# Reshaping a minibinder for a cyanobacterial aspartyl protease

The surface this binder covers is mostly a stretch of β-strands, where small and branched hydrophobic side chains lie among threonines, serines and glutamates. A helical region borders it. The surface belongs to an aspartyl protease from Cyanobacteriota, and the binder is a helical miniprotein of 70 residues.

Target sequence: MQSTTENLMGKVTTTLAIQNLIDQADAERGMIPIEQIRSVILENVLVDTGATTLCLPKDVIARLGLRILKQVVVETATGISEARIFQDAKISLCGREGTFECLELPEGKTPLLGVIPRSALGIEVDLKHQSLKVLPDGPTETYLTIL

Starting binder sequence: SREREFRRQYQWRFLAALAAAVEGRRNPELREPARPYIDATRRALDRLAETPEERELVRRMYEEVMRELQ

Predicted complex (target, then binder):
């Protein structure tokens, strides 16, 4: 009954470098030493699991020292709960980088890379190989059809 | 200052290159794209480096990242 097909339809994961953008700006201005820029390498980030945003667990957000952007109330099957959105996460994946907001997950939860940050970085999911593909990035190429 | 800018670029680019190497080691589809990125990272840092000490840092970073990619 076990098959490699189940593994191929399983999870796609990746590794992110993440740094606090405000710390980077402060270090650029000489306000803090460069060694104090808060950053992590985060392994086992789950890709395209139905999430739209970058989602990071509470302990990772705390280590990075990200600033809260807003607090929202969400309605769930079990009632009303709260979610927090943080800002200024600069991420890098295979040579592509960008800065994104992130949704706070409970401590210990698997980080998620949602469709918005993945698409903004120009990265496609290859389900056949359970991997990621990096789309071409050149001066004459665009990921959008508008000009 | 120039020295501050080199150190700032080195810190981030080393971290980013190392993350790319870790992923390329684990994921064959990302191994080939990781190499040109790591090479471009080295070239960018070499252009910023002005002292023998800075050039040695870039060389050691590249060796460590490539070792991780294997």
């Amino acid at each position: 009954m076990q098959s490699t097909t189940e593994n191929l339809m399983g999870k796609v994961t990746t590794t992110l470098a993440i740094q606090n953008l405000i710390d980077q700006a402060d270090a650029e201005r000489g306000m803090i030493p460069i060694e104090q820029i808060r950053s992590v390498i985060l392994e086992n980030v789950l890709v395209d699991t139905g999430a739209t945003t970058l989602c990071l667990p509470k302990d990772v957000i705390a280590r990075l020292g990200l600033r809260i952007l807003k607090q929202v109330v969400v309605e769930t099957a079990t009632g009303i709960s709260e979610a927090r959105i943080f800002q200024d996460a600069k991420i890098s994946l295979c040579g592509r980088e960008g800065t994104f907001e992130c949704l706070e997950l409970p401590e210990g939860k698997t980080p998620l890379l949602g469709v918005i940050p993945r698409s903004a970085l120009g990265i496609e999911v290859d389900l056949k190989h359970q991997s990621l593909k990096v789309l071409p990035d050149g001066p004459t190429e665009t990921y959008l059809t508008i000009l | 200052s120039r020295e501050r800018e080199f150190r700032r670029q080195y810190q981030w680019r080393f971290l980013a290159a190392l993350a790319a190497a870790v992923e390329g080691r684990r994921n064959p589809e990302l191994r080939e794209p990781a190499r040109p990125y790591i090479d471009a990272t080295r070239r960018a840092l070499d252009r910023l480096a002005e002292t023998p000490e800075e050039r040695e840092l870039v060389r050691r970073m590249y060796e460590e990242v490539m070792r991780e990619l294997q």

All structures and binding outcomes here are computed estimates, and none has been measured. Each trial makes one mutation in the reference, meaning the best design so far, and is compared with it.

## Trial 1: Y37F

Problem: Tyr37, in the binder's second helix, rests against Gly95 in a target loop. What happens when Y37F removes its hydroxyl?

Solution: Predicted affinity rises, and Y37F joins the reference. Phe37 still lies against target Gly95, which suggests that the ring supplies the contact and the hydroxyl may only add a cost of shedding water.

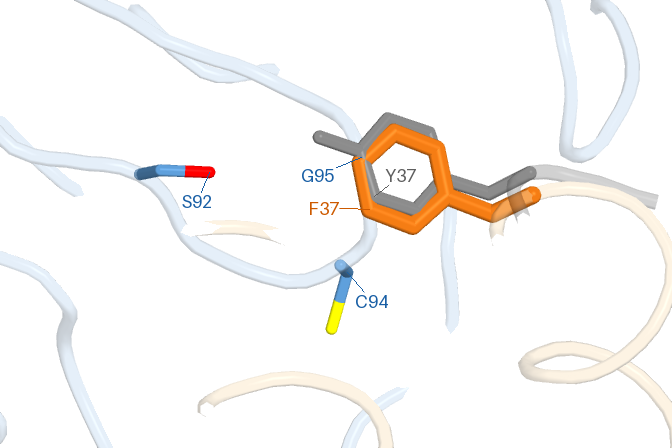
Y37F near target Ser92, Cys94 and Gly95, with the old side chain gray, the new one orange and target residues blue. Only one of the repeated predictions is pictured each time, with dashes for its possible hydrogen bonds; only those that persist from model to model count as bonds in the text.

## Trial 2: V22R

Problem: Val22, in the binder's first helix, touches target Thr15 and Glu43. How does a long, positive arginine fare here?

Solution: V22R comes out ahead in the prediction and is carried forward. Arg22 forms a salt bridge with target Glu43, probably a better match for that acid than valine offers. Elsewhere, binder Leu30 gains contact with target Cys94 and Leu132, while binder Glu29 approaches the similarly charged target Asp126.

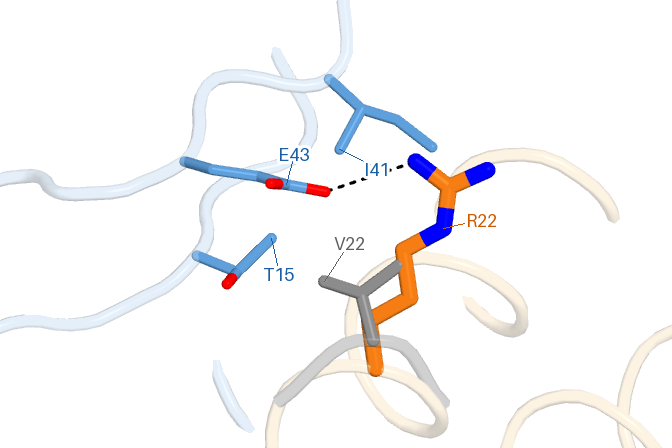
V22R beside target Thr15, Ile41 and Glu43.

## Trial 3: W12L

Problem: Trp12, in the binder's first helix, lies across target Ala17, Gln19, Lys90, Ile91 and Ser92 and hydrogen-bonds to Glu97. What follows from replacing it with leucine?

Solution: Predicted affinity falls sharply, so the reference stands. The variant cannot be placed reliably on the target. Leucine is hydrophobic, but it probably cannot span both strands as the broad indole ring does, and its side chain donates no hydrogen bond.

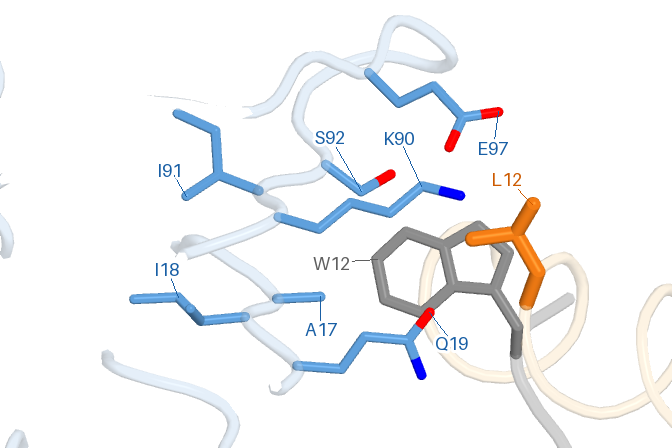
W12L among target residues including Ala17, Gln19, Lys90 and Glu97.

## Trial 4: E54I

Problem: Glu54, in the binder's third helix, has no consistent contact with the target. Does changing it to isoleucine matter?

Solution: E54I is predicted to be very damaging and is discarded. No dependable binding arrangement emerges, and the contacts do not explain why. One possibility is that the glutamate supports the binder's own fold.

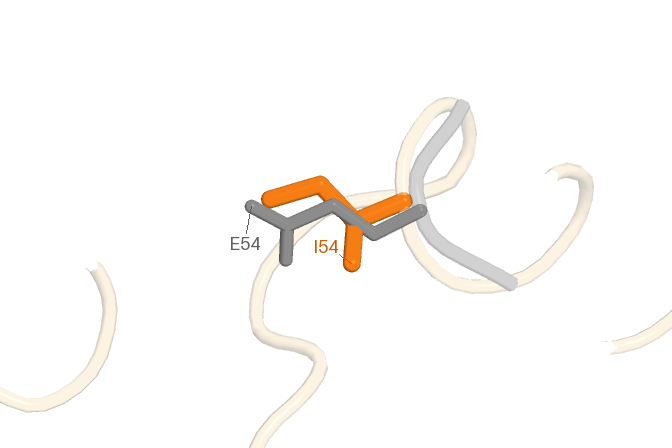
E54I, with no target residue close enough to be drawn.

## Trial 5: L15F

Problem: Leu15, in the binder's first helix, sits against target Ala17 and Ile41. What does the larger, aromatic phenylalanine do there?

Solution: L15F comes out far behind in the prediction, and leucine stays. Phe15 meets target Ser39, Val40 and Ile41 but leaves Ala17, and binder Leu30 loses touch with target Cys94. The rigid ring may fit poorly enough to disturb how the binder sits.

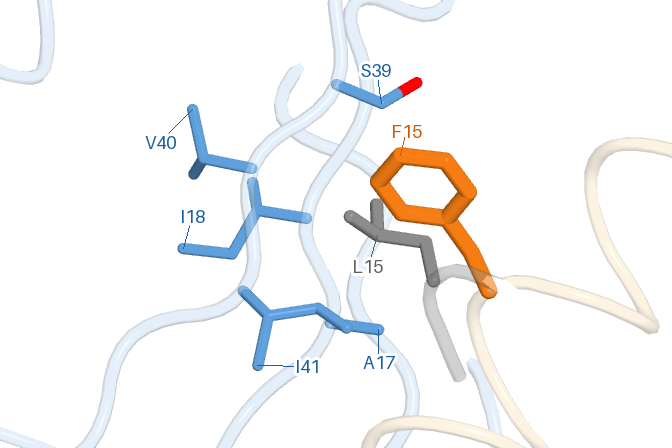
L15F with target Ala17, Ile18, Ser39, Val40 and Ile41.

## Trial 6: E23R

Problem: Glu23, in the binder's first helix, touches target Thr14 and hydrogen-bonds to Thr14 and Thr15, including the Thr15 backbone. What is the effect of reversing its charge with arginine?

Solution: The mutation is expected to hurt badly and is not kept. The modelled complex becomes uncertain. A carboxylate accepts hydrogen bonds from hydroxyls and backbone NH groups, a role that arginine, a donor, presumably cannot fill.

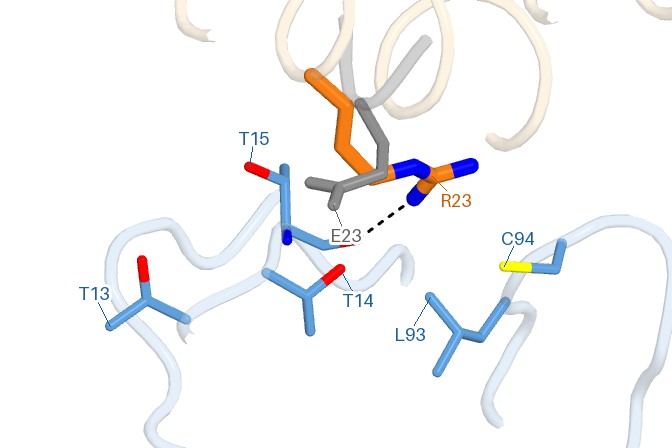
E23R near target Thr13, Thr14, Thr15, Leu93 and Cys94.

## Trial 7: A19G

Problem: The methyl group of Ala19, in the binder's first helix, nestles against target Ala17 and Ile41. What if glycine takes its place?

Solution: Predicted affinity falls, and the reference keeps alanine. Gly19 only grazes target Thr15 and Ile41. Binder Arg4 gains a hydrogen bond to the backbone of target Ala27 and binder Arg22 reaches target Ile41, while binder Glu23 loses its bond to target Thr14. The likely costs are the missing methyl contact and glycine's tendency to loosen helices.

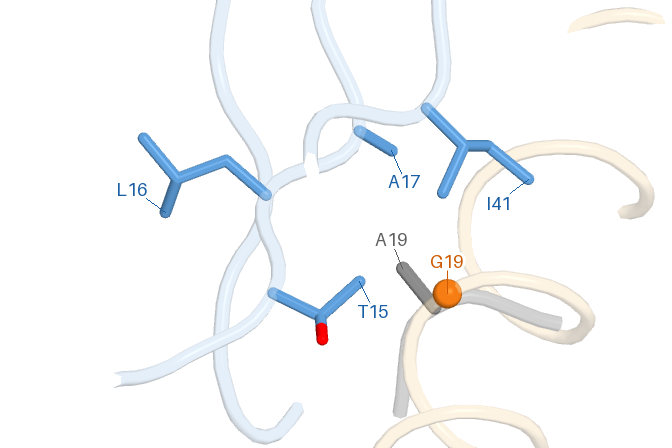
A19G opposite target Thr15, Leu16, Ala17 and Ile41.

## Trial 8: R7M

Problem: Arg7, early in the binder's first helix, forms a salt bridge with target Glu35. How does uncharged methionine compare?

Solution: R7M comes out behind in the prediction and is set aside. Met7 leans on target Ile34, but the salt bridge is gone, as is the hydrogen bond between binder Glu23 and target Thr14. The hydrophobic contact apparently does not repay the lost charge pair.

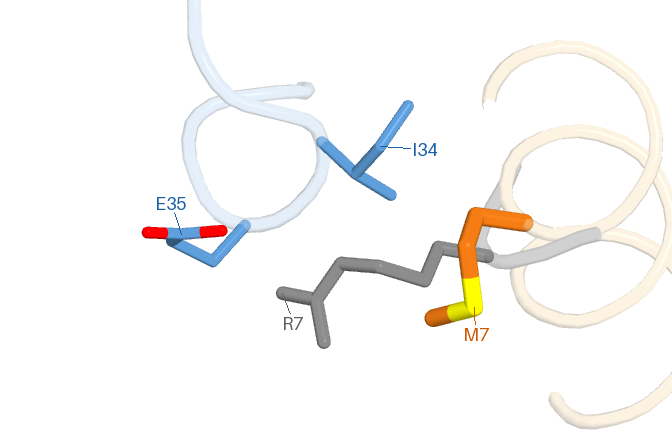
R7M beside target Ile34 and Glu35.

## Trial 9: P33E

Problem: Pro33, in the binder's second helix, just brushes target Val134. What does glutamate change?

Solution: P33E is predicted to be advantageous and enters the reference. Glu33 makes fuller contact with target Val134, without forming a salt bridge. The benefit may come from its longer reach, or from restoring the backbone NH that proline denies a helix.

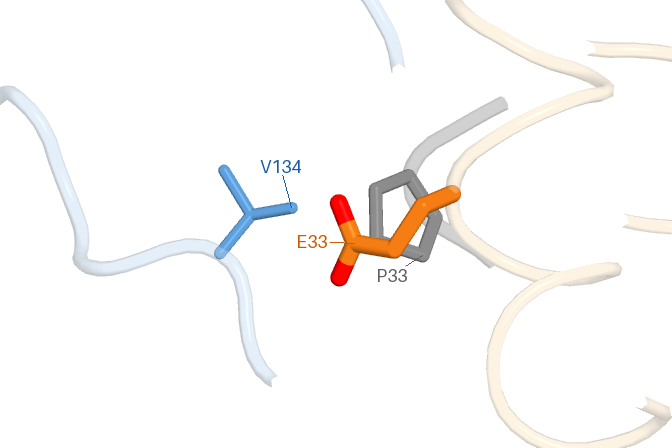
P33E next to target Val134.

## Trial 10: W12F

Problem: Binder Trp12 still covers target Ala17, Gln19 and Lys90 through Ser92, and bonds to Glu97. How does another aromatic residue, phenylalanine, perform?

Solution: Predicted affinity drops steeply, leaving the reference unchanged. The prediction settles on no trustworthy placement. Aromatic character alone seems insufficient without the size or the NH group of the indole.

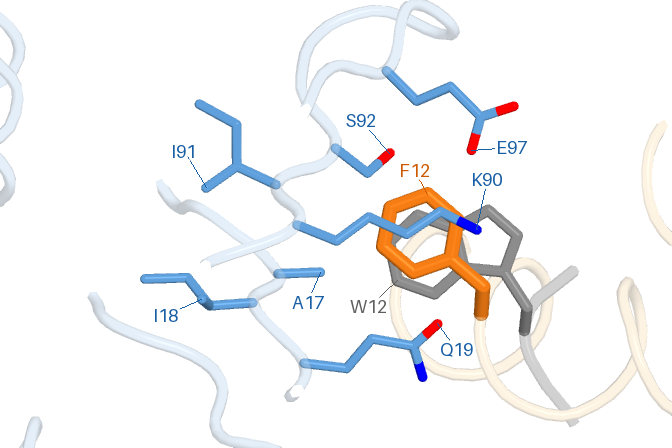
W12F among target residues including Gln19, Ile91, Ser92 and Glu97.

## Trial 11: A19V

Problem: Binder Ala19 contacts target Ala17 and Ile41. What happens when valine adds bulk at this spot?

Solution: A19V is predicted to be tolerated, with no clear gain, and is not adopted. Val19 keeps those partners and adds target Thr15 and Leu16. Other contacts appear, including hydrogen bonds from binder Arg4 and Asn27 to the target, but binder Leu15 leaves target Ala17 and binder Glu23 loses its bond to target Thr14. The gains and losses plausibly cancel.

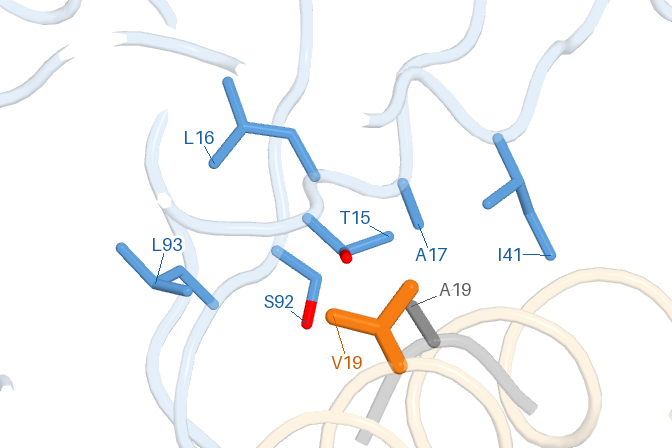
A19V with target Thr15, Leu16, Ala17, Ile41, Ser92 and Leu93.

## Trial 12: N27S

Problem: Asn27, in the loop after the binder's first helix, makes only glancing contact with target Thr13. Does the shorter serine make a difference?

Solution: N27S is expected to help and becomes part of the reference. Ser27 has no lasting target contact, so the effect is probably indirect, perhaps through loop shape. Binder Arg8 gains a salt bridge with target Glu28, binder Arg26 bonds to the backbone of target Thr13, and binder Glu23 settles against target Thr15 while losing its bond to Thr14. Binder Glu29 no longer crowds the negative target Asp126, though binder Leu30 parts from target Leu132.

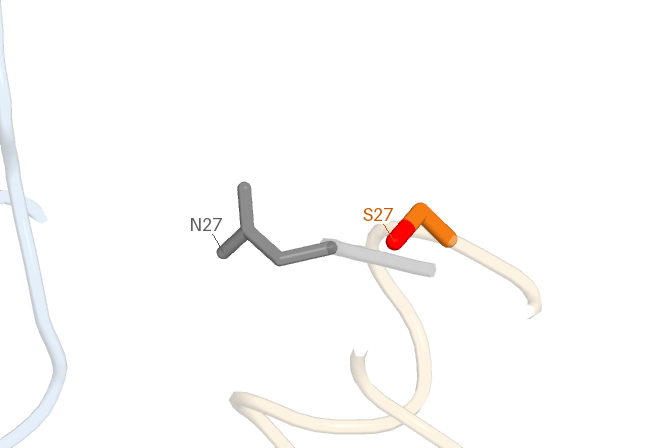
N27S, with the old binder laid onto the new pose and no target residue near enough to draw.

## Trial 13: E23K

Problem: Binder Glu23 now lies against target Thr14 and Thr15 and hydrogen-bonds to both the side chain and backbone of Thr15. How does lysine fare in its place?

Solution: E23K lands far behind in the prediction and is dropped. Its position on the target is unresolved. Like arginine, lysine is positive and cannot accept hydrogen bonds with its side chain, which supports the idea that this site needs an acceptor.

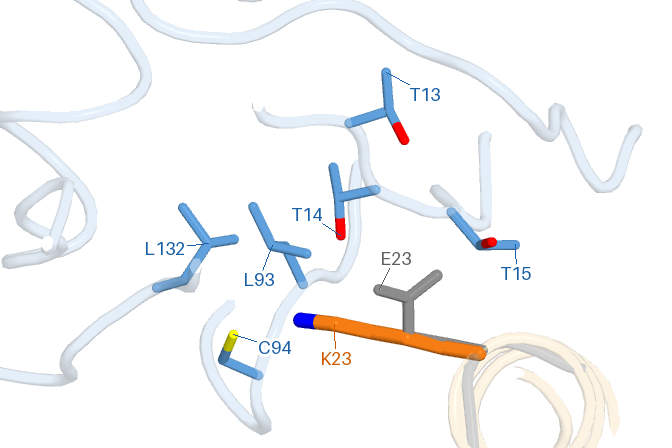
E23K laid onto the earlier design's pose, near target residues including Thr13, Thr14 and Thr15.

## Trial 14: W12F

Problem: In the reference that now carries N27S, binder Trp12 touches target Glu97 as well as bonding to it, alongside Ala17, Gln19 and Lys90 through Ser92. What does phenylalanine do in this setting?

Solution: It is again predicted to be very damaging, and tryptophan remains. This time Phe12 can be placed in the same site, but it misses target Ala17 and cannot hydrogen-bond to Glu97. Binder Gln11 also loses its bond to target Gln19. Both reach and hydrogen bonding probably matter, though this mutation cannot separate them.

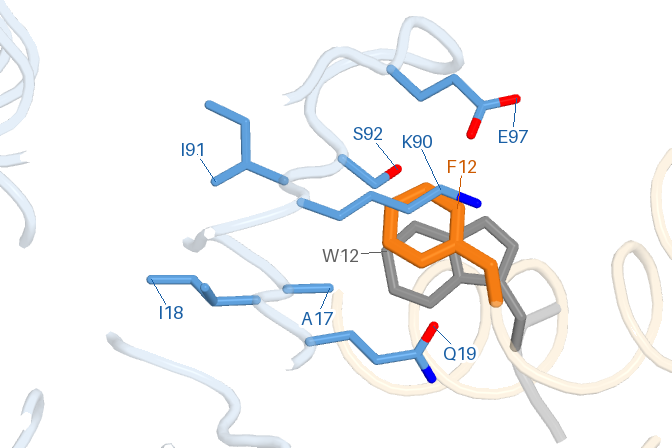
W12F with target residues including Ala17, Gln19, Ser92 and Glu97.

## Trial 15: W12K

Problem: Binder Trp12 spans the same strand patch, with the acidic target Glu97 as its hydrogen-bond partner. What if a positive lysine occupies the position?

Solution: Predicted affinity falls a long way, and the reference is retained. No reliable bound structure results. Any attraction to target Glu97 apparently cannot replace the broad contact surface of the ring.

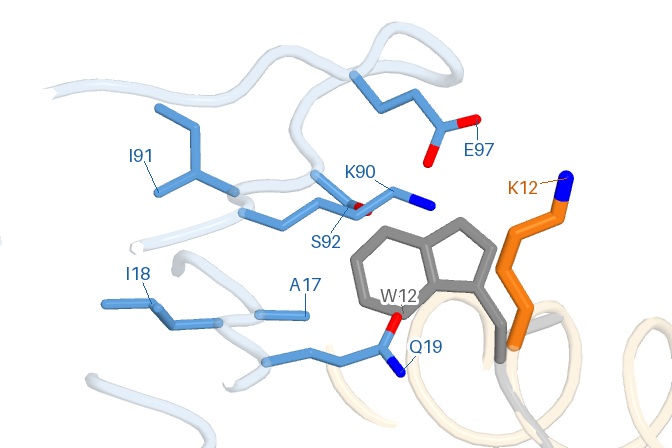
W12K near target residues including Gln19, Lys90 and Glu97.

## Trial 16: A16K

Problem: Ala16, one turn beyond Trp12 in the binder's first helix, lightly touches target Ala17 and Ser92. What does lysine bring here?

Solution: Predicted affinity is essentially unchanged, so A16K is not carried forward. Lys16 lies along target Ser92 and forms a salt bridge with Glu97. The cost of desolvating and ordering a flexible, charged side chain may offset that attraction.

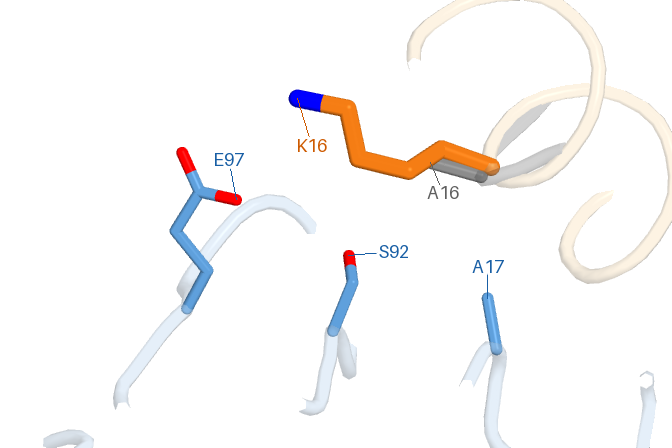
A16K beside target Ala17, Ser92 and Glu97.

## The design with Y37F, V22R, P33E and N27S

The best design overall carries these four mutations and comes out far ahead of the start in the prediction, with a confidently modelled interface.

Final binder sequence: SREREFRRQYQWRFLAALAAAREGRRSPELREEARPFIDATRRALDRLAETPEERELVRRMYEEVMRELQ

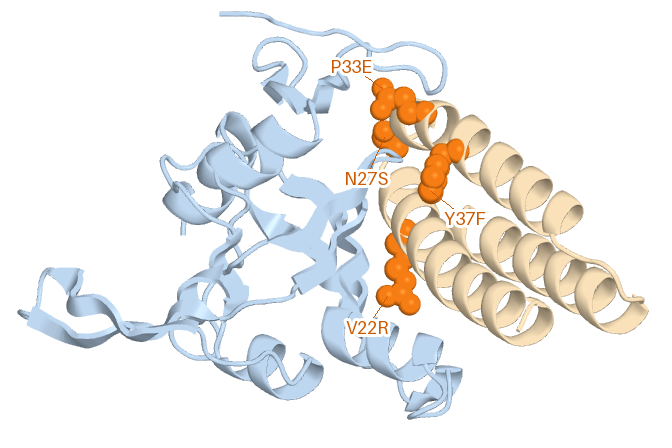
The whole final complex, with the target pale blue, the binder pale orange and the side chains changed by Y37F, V22R, P33E and N27S as orange spheres.

## What this target wants from a binder

The predictions favor a helix laid along the target's strands and anchored by binder Trp12 and Glu23. Position 12 calls for a broad ring that also donates a hydrogen bond to target Glu97, and position 23 for an acceptor facing target Thr15. Between them, target Ala17 and Ile41 suit modest aliphatic side chains: leucine at binder position 15, and alanine or valine at 19.

Around this core, the predictions favor binder Arg22 opposite target Glu43, and Phe37 of the binder against target Gly95. They also prefer binder Glu33 and Ser27, possibly for structural reasons. Arginine is preferred to methionine at binder position 7, although its salt bridge is not a steady feature of the final model.

The predictions argue against leucine, phenylalanine or lysine at binder position 12, a positive charge at 23, phenylalanine at 15 and glycine at 19. They also disfavor isoleucine at 54, where the original glutamate has no consistent target contact. An added contact or salt bridge does not by itself raise predicted affinity, as A19V and A16K show.